# Substitutions in a minibinder against 5-formyltetrahydrofolate cyclo-ligase

Target, 5-formyltetrahydrofolate cyclo-ligase from Eubacteriales: MGEKKQIRDLLKGRREGLAPAQVQGLSEKICRNICRQPWFLQAGTVCFYYPLGNEVDLLPLAREALGMGKELAFPRVEGKGMEFFRVGSLDEFREGSFHVMEPTGSEPVTAVGALALVPGVGFDAHGNRLGYGGGYYDRYFASHPDMVKVGVAYGLQLVGQLEKGEYDVPMDGVVTEEGFCPTCDLL

Starting minibinder, 64 residues: MSDKMNKFINKLTKKFVKSGMTAKEFIKEQLKTNPDVKKAYEELGEKQLLFQLKFYLKQERASN

A model of the two together, with the target as the first chain:
């Protein structure tokens, strides 16, 4: 059992302690913080996630993005991997593996240049992400290096430092109810 | 962020991509001669502006 598992259990416990009204209020603030960003407004394609449990609820932002005419995509587990598939409305979902809502369509996202809004259990200031343990996002981003990746979390999910494994793909920034923090990556 | 600032940022990022410079070099040069860049720098801060330039560079590399 590694340090990552202990941190994951701790942070999951913190998030599960949020009441429904707190989840709603914090999620609304996070959606507003994303919606006003130039990189969000200018993104033609956005990969969202369907919230599970107390994850940040971005569905109101997804609805706004559809109204703006953006291409939206949501993930579906495909074997040991994950793919993003386009949706035209928030009615195009069914319950899939692990009780996660999945898109019903099979049109793949235009991944080149796409913005991904990425869930996780924890994040640090360097953009390192602690996921749920399956490695799905890390493997997907390894094959799509041109996507811009922004972690979405509550402030209580931020930690000082996370171990970075060899195959972990860091975020380009993290957004919480406190605002957006880009990671330093000077090319 | 205002519509005018967003349009300006979009124009600036296109110019950055054509310049061949690093994002820091580009901003440093633009700050010498462009008051609109100076305003954007003061309103957004360096980190936010660099993130926006990096965003566009990734999009342009993927398009070509």
């Amino acid at each position: 059992m590694g340090e990552k598992k202990q941190i994951r259990d701790l942070l999951k416990g913190r998030r599960e302690g949020l009441a429904p009204a707190q989840v709603q209020g914090l999620s609304e603030k996070i959606c507003r913080n994303i919606c006003r960003q130039p990189w969000f407004l200018q993104a033609g394609t956005v990969c969202f996630y369907y919230p599970l449990g107390n994850e940040v609820d971005l569905l109101p932002l997804a609805r706004e993005a559809l109204g703006m005419g953006k291409e939206l995509a949501f993930p579906r587990v495909e074997g040991k991997g994950m793919e993003f598939f386009r949706v035209g409305s928030l009615d195009e979902f069914r319950e899939g593996s692990f009780h996660v809502m999945e898109p019903t369509g099979s049109e793949p996202v235009t991944a080149v240049g796409a913005l991904a809004l990425v869930p996780g259990v924890g994040f640090d200031a360097h953009g390192n992400r602690l996921g749920y343990g399956g490695g799905y996002y890390d493997r997907y981003f390894a094959s799509h290096p041109d996507m811009v990746k922004v972690g979405v979390a509550y402030g209580l999910q931020l930690v000082g430092q996370l171990e970075k494994g060899e195959y972990d793909v860091p975020m380009d920034g993290v957004v919480t109810e406190e605002g957006f923090c880009p990671t330093c990556d000077l090319l | 962020m205002s519509d005018k600032m967003n349009k300006f940022i979009n124009k600036l990022t296109k110019k950055f991509v054509k310049s061949g410079m690093t994002a820091k070099e580009f901003i440093k040069e633009q700050l010498k001669t462009n008051p609109d860049v100076k305003k954007a720098y003061e309103e957004l801060g360096e980190k936010q502006l660099l993130f926006q330039l990096k965003f566009y560079l990734k999009q342009e590399r993927a398009s070509n």

The target site includes a helical stretch bearing Arg36, Pro38, Trp39 and Gln42, and strands bearing Val148, Lys149, Val150, Phe180 and Pro182. Loops contribute Gly113, Asp172, Cys184 and Leu186. All structures and binding outcomes here come from calculations on predicted complexes, and none has been measured.

## Design 1: Q48T + F51Q + F55I

Binder residues Gln48, Phe51 and Phe55 lie in helix 4. Their contacts are unknown, because the starting design has no reliable placement on the target. The calculation disfavors replacing the three together. The variant is also placed uncertainly, so contacts cannot explain the loss.

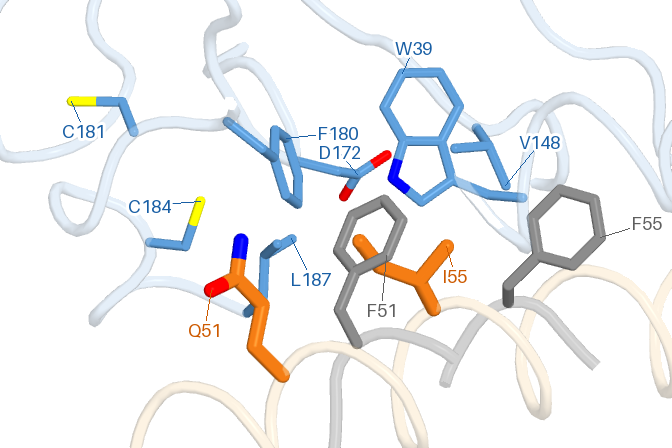
F51Q and F55I near target Trp39, Val148 and Phe180, with old side chains gray, new ones orange and target residues blue. The close-ups each come from a single predicted structure, whose polar contacts are dashed; the description keeps to bonds found in a majority of the models.

## Design 2: N6L

Leucine replaces the binder's Asn6, a polar helix 1 residue with no assignable partner. Predicted binding is about the same. Added hydrophobic surface here does not by itself define a binding mode.

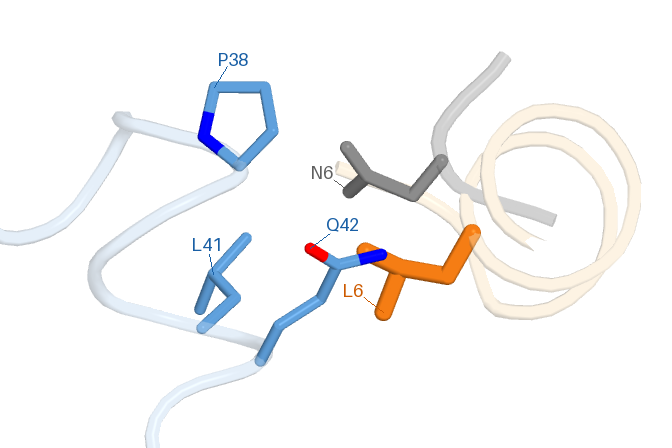
N6L with target Pro38, Leu41 and Gln42.

## Design 3: Y56F

This substitution removes the hydroxyl from Tyr56 in binder helix 4, whose contacts are likewise unknown. The calculation shows no real preference, and the binder's position stays unresolved.

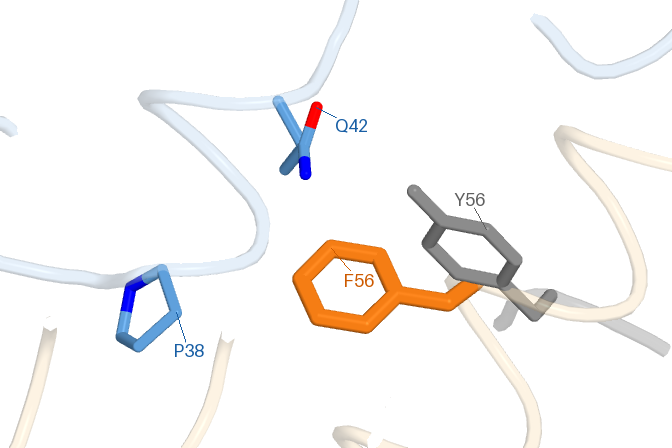
Y56F with target Pro38 and Gln42.

## Design 4: L57F

The neighboring binder residue, Leu57, takes a larger, aromatic side chain. The variant is expected to be a weaker binder than the start. Neither model is reliable enough to show why.

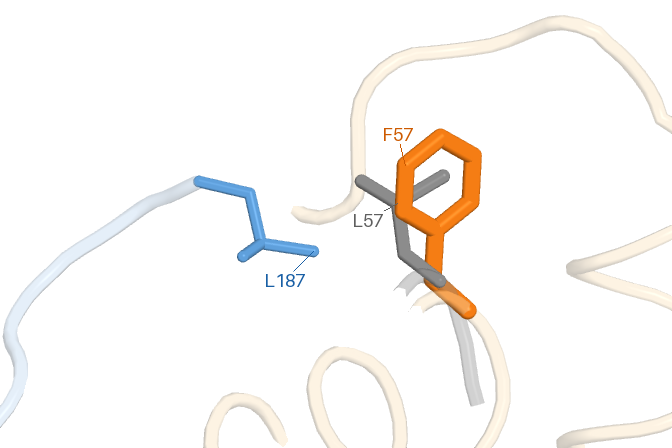
L57F with target Leu187.

## Design 5: N6L + T22P + Q59L

N6L returns, with proline replacing the binder's loop residue Thr22 and leucine replacing Gln59 in helix 4. Predicted binding is essentially unchanged, and there are still no dependable contacts to read.

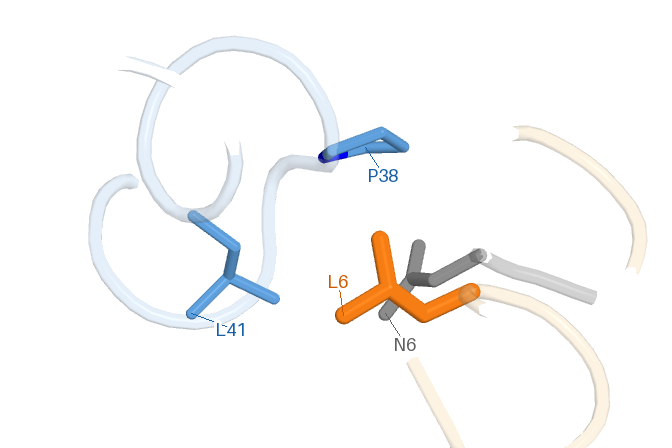
N6L with target Pro38 and Leu41.

## Design 6: T22W + K58R + A62D

The binder's Thr22 becomes a bulky tryptophan, while in helix 4 Lys58 becomes arginine and Ala62 gains a negative charge. Predicted binding is weaker than for the start. With the docking uncertain before and after, the cause remains open.

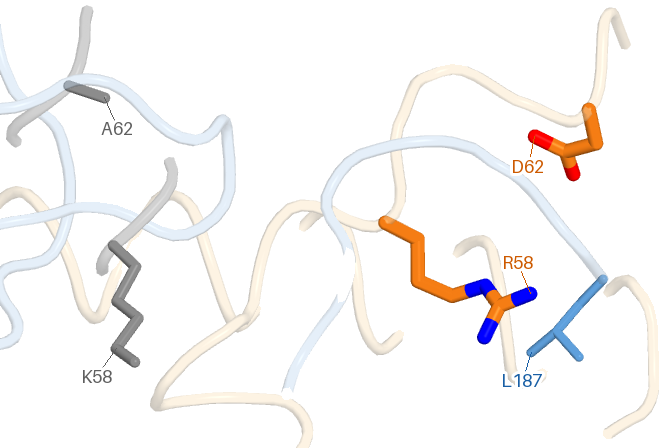
K58R and A62D with target Leu187, the old binder superimposed on the new pose.

## Design 7: N6E + T22I + K58N

Here the binder's Asn6 turns acidic, Thr22 turns hydrophobic and Lys58 loses its charge. The combination is disfavored by the calculation and yields no trustworthy interface. The starting sequence remains the best design so far.

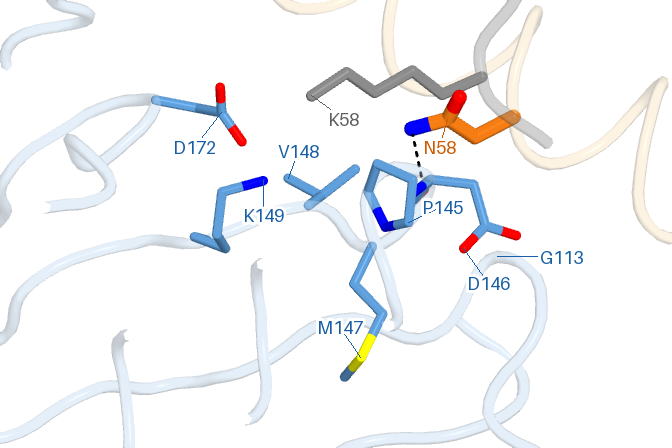
K58N with target Pro145, Met147, Lys149 and Asp172.

## Design 8: N6L + F51Q + Q52Y

N6L is combined with two substitutions that shift an aromatic ring one place along binder helix 4. None of the old residues has defined contacts. Predicted binding is much stronger, and all three substitutions are carried forward.

The binder now takes a well-defined position. Its Leu6 rests against target Arg36, and its Gln51 against target Pro182 and Leu186. Its Tyr52 lies on target Phe180 and Pro182 and hydrogen-bonds to the Phe180 backbone. Tyrosine plausibly suits this patch by covering nonpolar rings while satisfying a backbone polar group. Q52Y is the only substitution not seen earlier, but it may depend on the other two, so the gain belongs to the set.

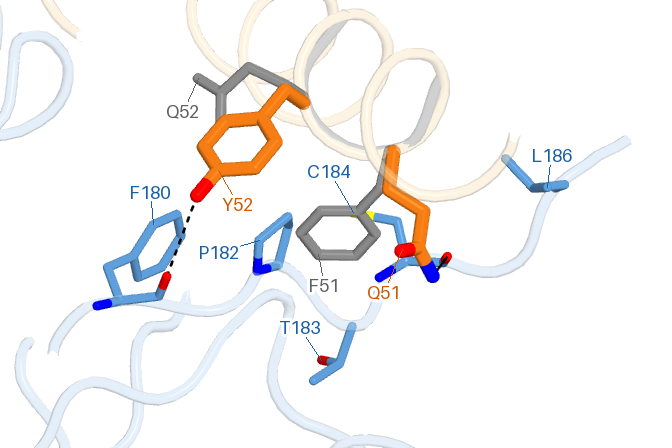
F51Q and Q52Y with target Phe180, Pro182 and Leu186, the old binder superimposed on the new pose.

## Design 9: M1D + K58L + S63D

The binder's Met1 makes a backbone hydrogen bond to target Arg36, and its Ser63 grazes target Gly113. Binder Lys58 forms a salt bridge with target Asp172 and hydrogen-bonds to the target backbone at Pro145 and Met147, though it sits near the target's positive Lys149.

The calculation strongly disfavors replacing them, and the defined binding mode disappears. Leucine can make none of lysine's polar interactions, a likely cost, but the two new aspartates may also contribute.

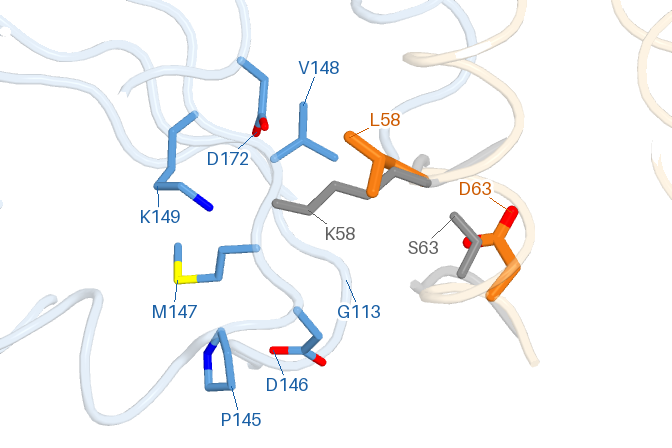
K58L and S63D with target Gly113, Pro145, Met147 and Asp172.

## Design 10: N10D

Asn10 in binder helix 1 touches target Pro38 and is replaced by its acidic counterpart. This design is expected to be a stronger binder than design 8 and becomes the best design so far.

Asp10 keeps the same contact, so the interface offers no direct explanation. One possibility is that the carboxylate steadies the helix by pairing with the binder's own Lys7 or Lys14, each about a turn away.

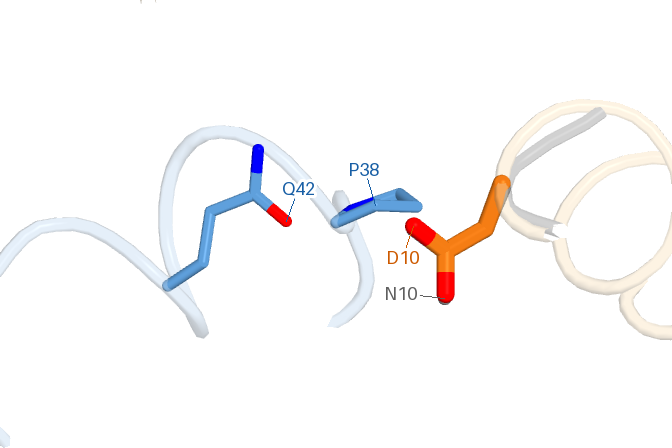
N10D with target Pro38 and Gln42.

## Design 11: L6S + F55W + S63D

Binder Leu6 meets target Arg36, and binder Ser63 lies at the edge of target Gly113. Binder Phe55 nestles among target Trp39, Val148, Val150, Asp172, Phe180 and Pro182. Predicted binding is much weaker after the substitutions, with no reliable placement. Tryptophan may be too large for this mostly hydrophobic pocket, although its effect cannot be separated from the others.

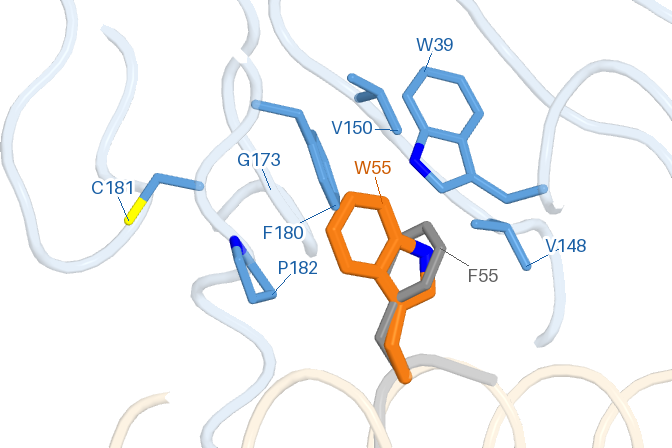
F55W with target Trp39, Val148, Val150 and Phe180, the variant superimposed on the earlier design's pose.

## Design 12: S2Q + D3K + Y52M

Target Arg36 is lightly touched by the binder's Ser2 and forms a salt bridge with its Asp3. Binder Tyr52 engages target Phe180 and Pro182. The variant is expected to be a far weaker binder, and its position becomes uncertain. Two explanations are plausible: Lys3 would repel the arginine, and Met52 lacks both tyrosine's ring and its hydroxyl.

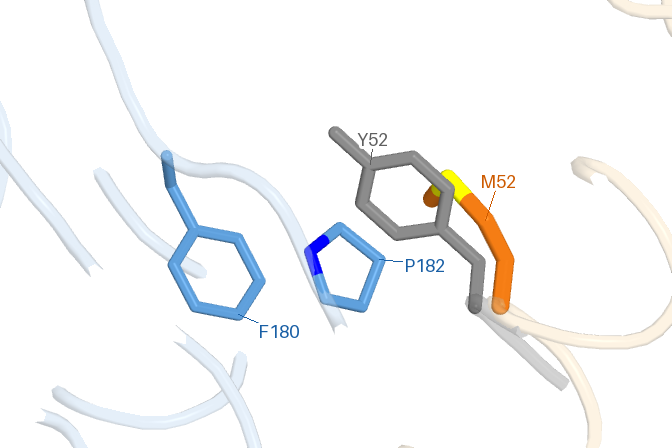
Y52M with target Phe180 and Pro182.

## Design 13: Q51M

Binder Gln51, which lies against target Pro182, becomes a nonpolar residue of similar length. This single substitution is strongly disfavored by the calculation.

Met51 keeps that contact and also reaches target Thr183 and Cys184, so the contacts do not account for the loss. The position may be partly exposed and better served by a polar amide. Touching more of the target need not improve a design.

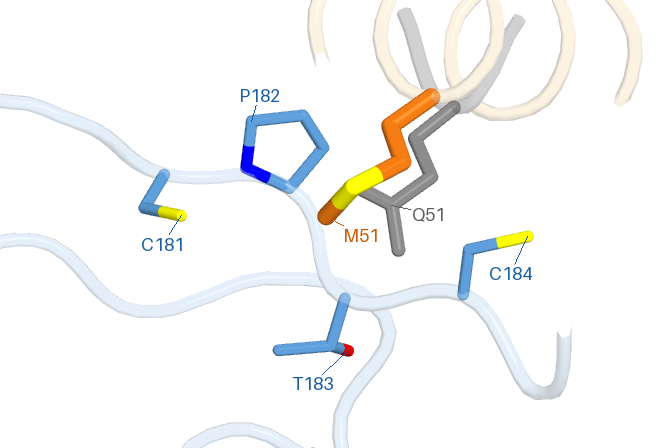
Q51M with target Pro182, Thr183 and Cys184.

## Design 14: D10L

Leucine replaces the binder's Asp10 beside target Pro38. Predicted binding is far weaker.

Leu10 still touches that proline, but contacts shift elsewhere. Binder Met1 and Leu6 lose their interactions with target Arg36, and binder Gln59 loses its hydrogen bond to the target Trp39 backbone. Binder Lys58 and Ala62 gain packing against target Val148 and Gly113, respectively. The order of aspartate, then asparagine, then leucine suggests that position 10 prefers polarity, especially a negative charge.

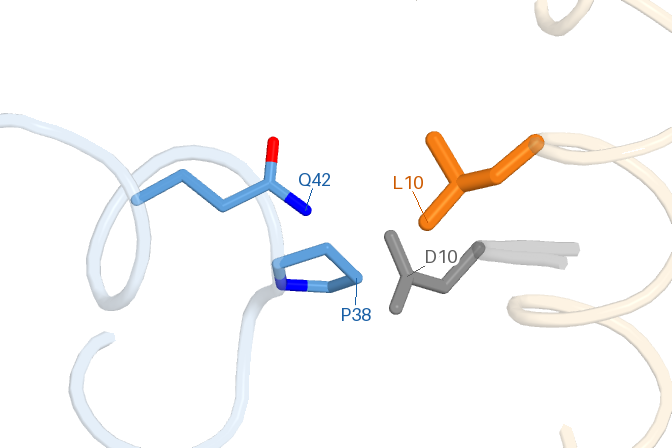
D10L with target Pro38 and Gln42.

## Design 15: F55I

Binder Phe55, in the pocket around target Trp39, Val150 and Phe180, becomes the smaller, branched isoleucine. The calculation disfavors this by a wide margin.

Ile55 retains target Trp39, Val148, Asp172 and Phe180 but no longer reaches Val150 or Pro182. Binder Tyr52 trades its hydrogen bond to target Phe180 for one to Gln37, and binder Tyr56 leaves target Pro38 and Trp39. New contacts from binder Gln48 to target Pro182 and binder Gln51 to target Asp172 do not compensate. The phenyl ring probably fills the pocket in a way that keeps its neighbors aligned.

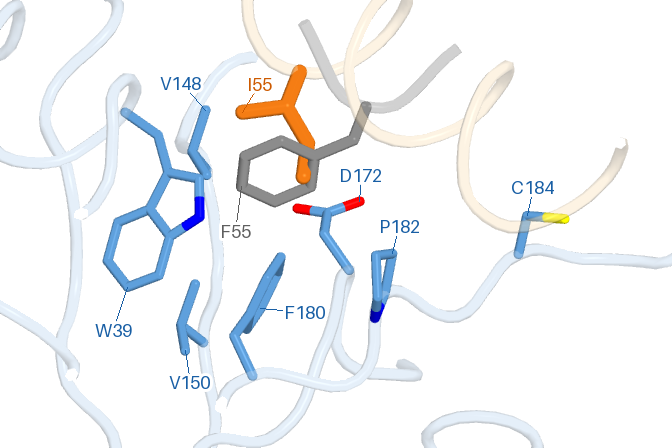
F55I with target Trp39, Val148, Val150, Phe180 and Pro182.

## Design 16: K14Q + F55Y + Q59L

In the binder, Lys14 of helix 1 brushes target Gln42, and Phe55 occupies the pocket. Binder Gln59 lies against target Trp39, Gln42 and Val148, hydrogen-bonding to Gln42 and the Trp39 backbone.

With all three replaced, the design is expected to be a much weaker binder and has no dependable docking. Burying a hydroxyl at position 55 or removing the amide at 59 could each be costly, but neither is tested alone.

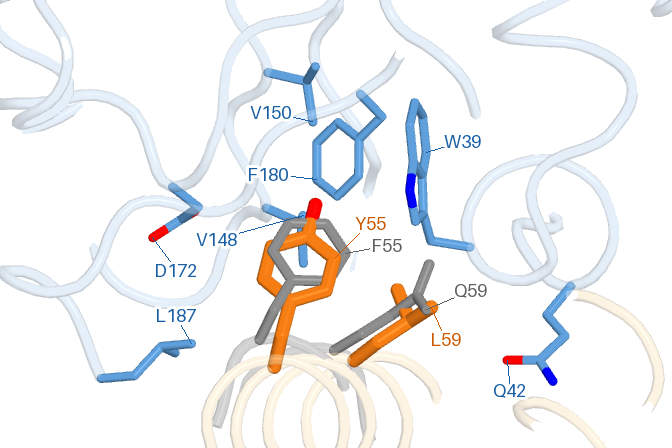
F55Y and Q59L with target Trp39, Gln42, Val148 and Phe180.

## Design 17: T13A + K47E + Q48T

The binder's Thr13 in helix 1, and Lys47 and Gln48 in helix 4, make no consistent contact with the target. The calculation favors their replacement over design 10, making this the best design so far.

Ala13 and Glu47 stay clear of the target, and Thr48 only skims target Pro182. Farther along the helix, binder Leu57 gains contact with target Leu186, and binder Lys58 with target Cys184. The benefit is probably indirect, perhaps through helix stability or positioning, and cannot be assigned to one substitution.

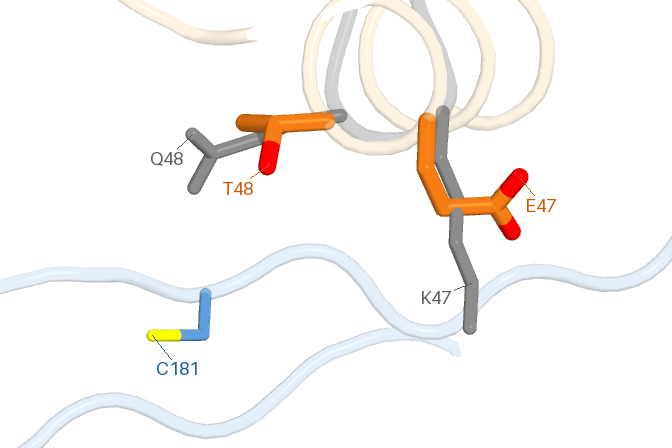
Q48T and K47E with target Cys181.

## Design 18: L6Q + K15E + Y52H

Binder Leu6 now rests on target Arg36 and Gln37, while Lys15 in the same helix has no regular target partner. Binder Tyr52 still engages target Phe180 and Pro182. Predicted binding is much weaker with these substitutions.

Gln6 makes only glancing contact with target Gln37, and His52 keeps target Pro182 but loses Phe180. Binder Met1, Tyr56 and Gln59 also lose interactions, although Lys58 and Ala62 gain some packing. Histidine may be too short to replace tyrosine, and glutamine may pack less well than leucine, but their effects are not separated from each other or from K15E.

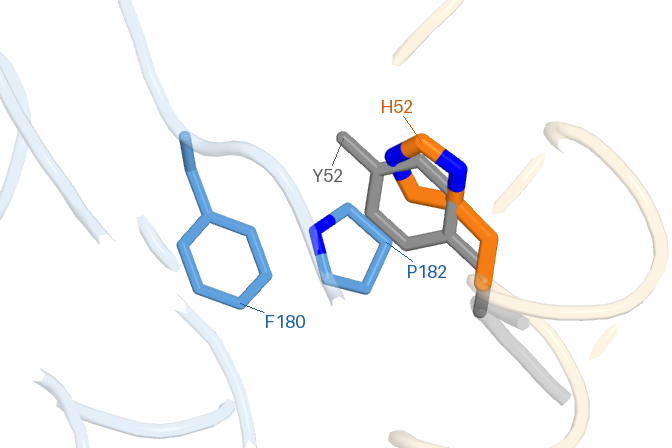
Y52H with target Phe180 and Pro182.

## N6L + N10D + T13A + K47E + Q48T + F51Q + Q52Y

Design 17 is the best overall. It retains the substitutions of designs 8 and 10, has a confidently modelled interface and is expected to be a far stronger binder than the start.

Its sequence: MSDKMLKFIDKLAKKFVKSGMTAKEFIKEQLKTNPDVKKAYEELGEETLLQYLKFYLKQERASN

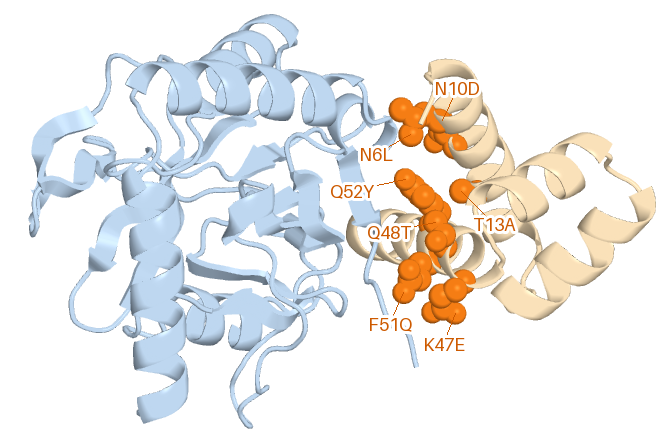
The final complex, with the target pale blue, the binder pale orange and side chains that differ from the start as orange spheres.

## What the target asks of a binder

The predictions favor an interface centered on binder helix 4. Phe55 fills the hydrophobic pocket, and Tyr52 offers a ring and a hydrogen bond to target Phe180. The binder's Lys58 supplies a positive charge for target Asp172, and its Gln59 an amide for target Trp39 and Gln42. Binder Tyr56 covers target Pro38 and Trp39, while binder Lys54 and Leu57 meet target Leu186. From helix 1, nonpolar Leu6 and acidic Asp3 engage target Arg36, and acidic Asp10 sits beside target Pro38.

The clearest changes to avoid, each disfavored alone, are isoleucine at binder position 55, methionine in place of polar Gln51, and leucine at 10. Combined substitutions also argue, less directly, against enlarging Phe55, replacing Tyr52, making position 6 polar, reversing the charge of Asp3, or putting leucine at 58 or 59.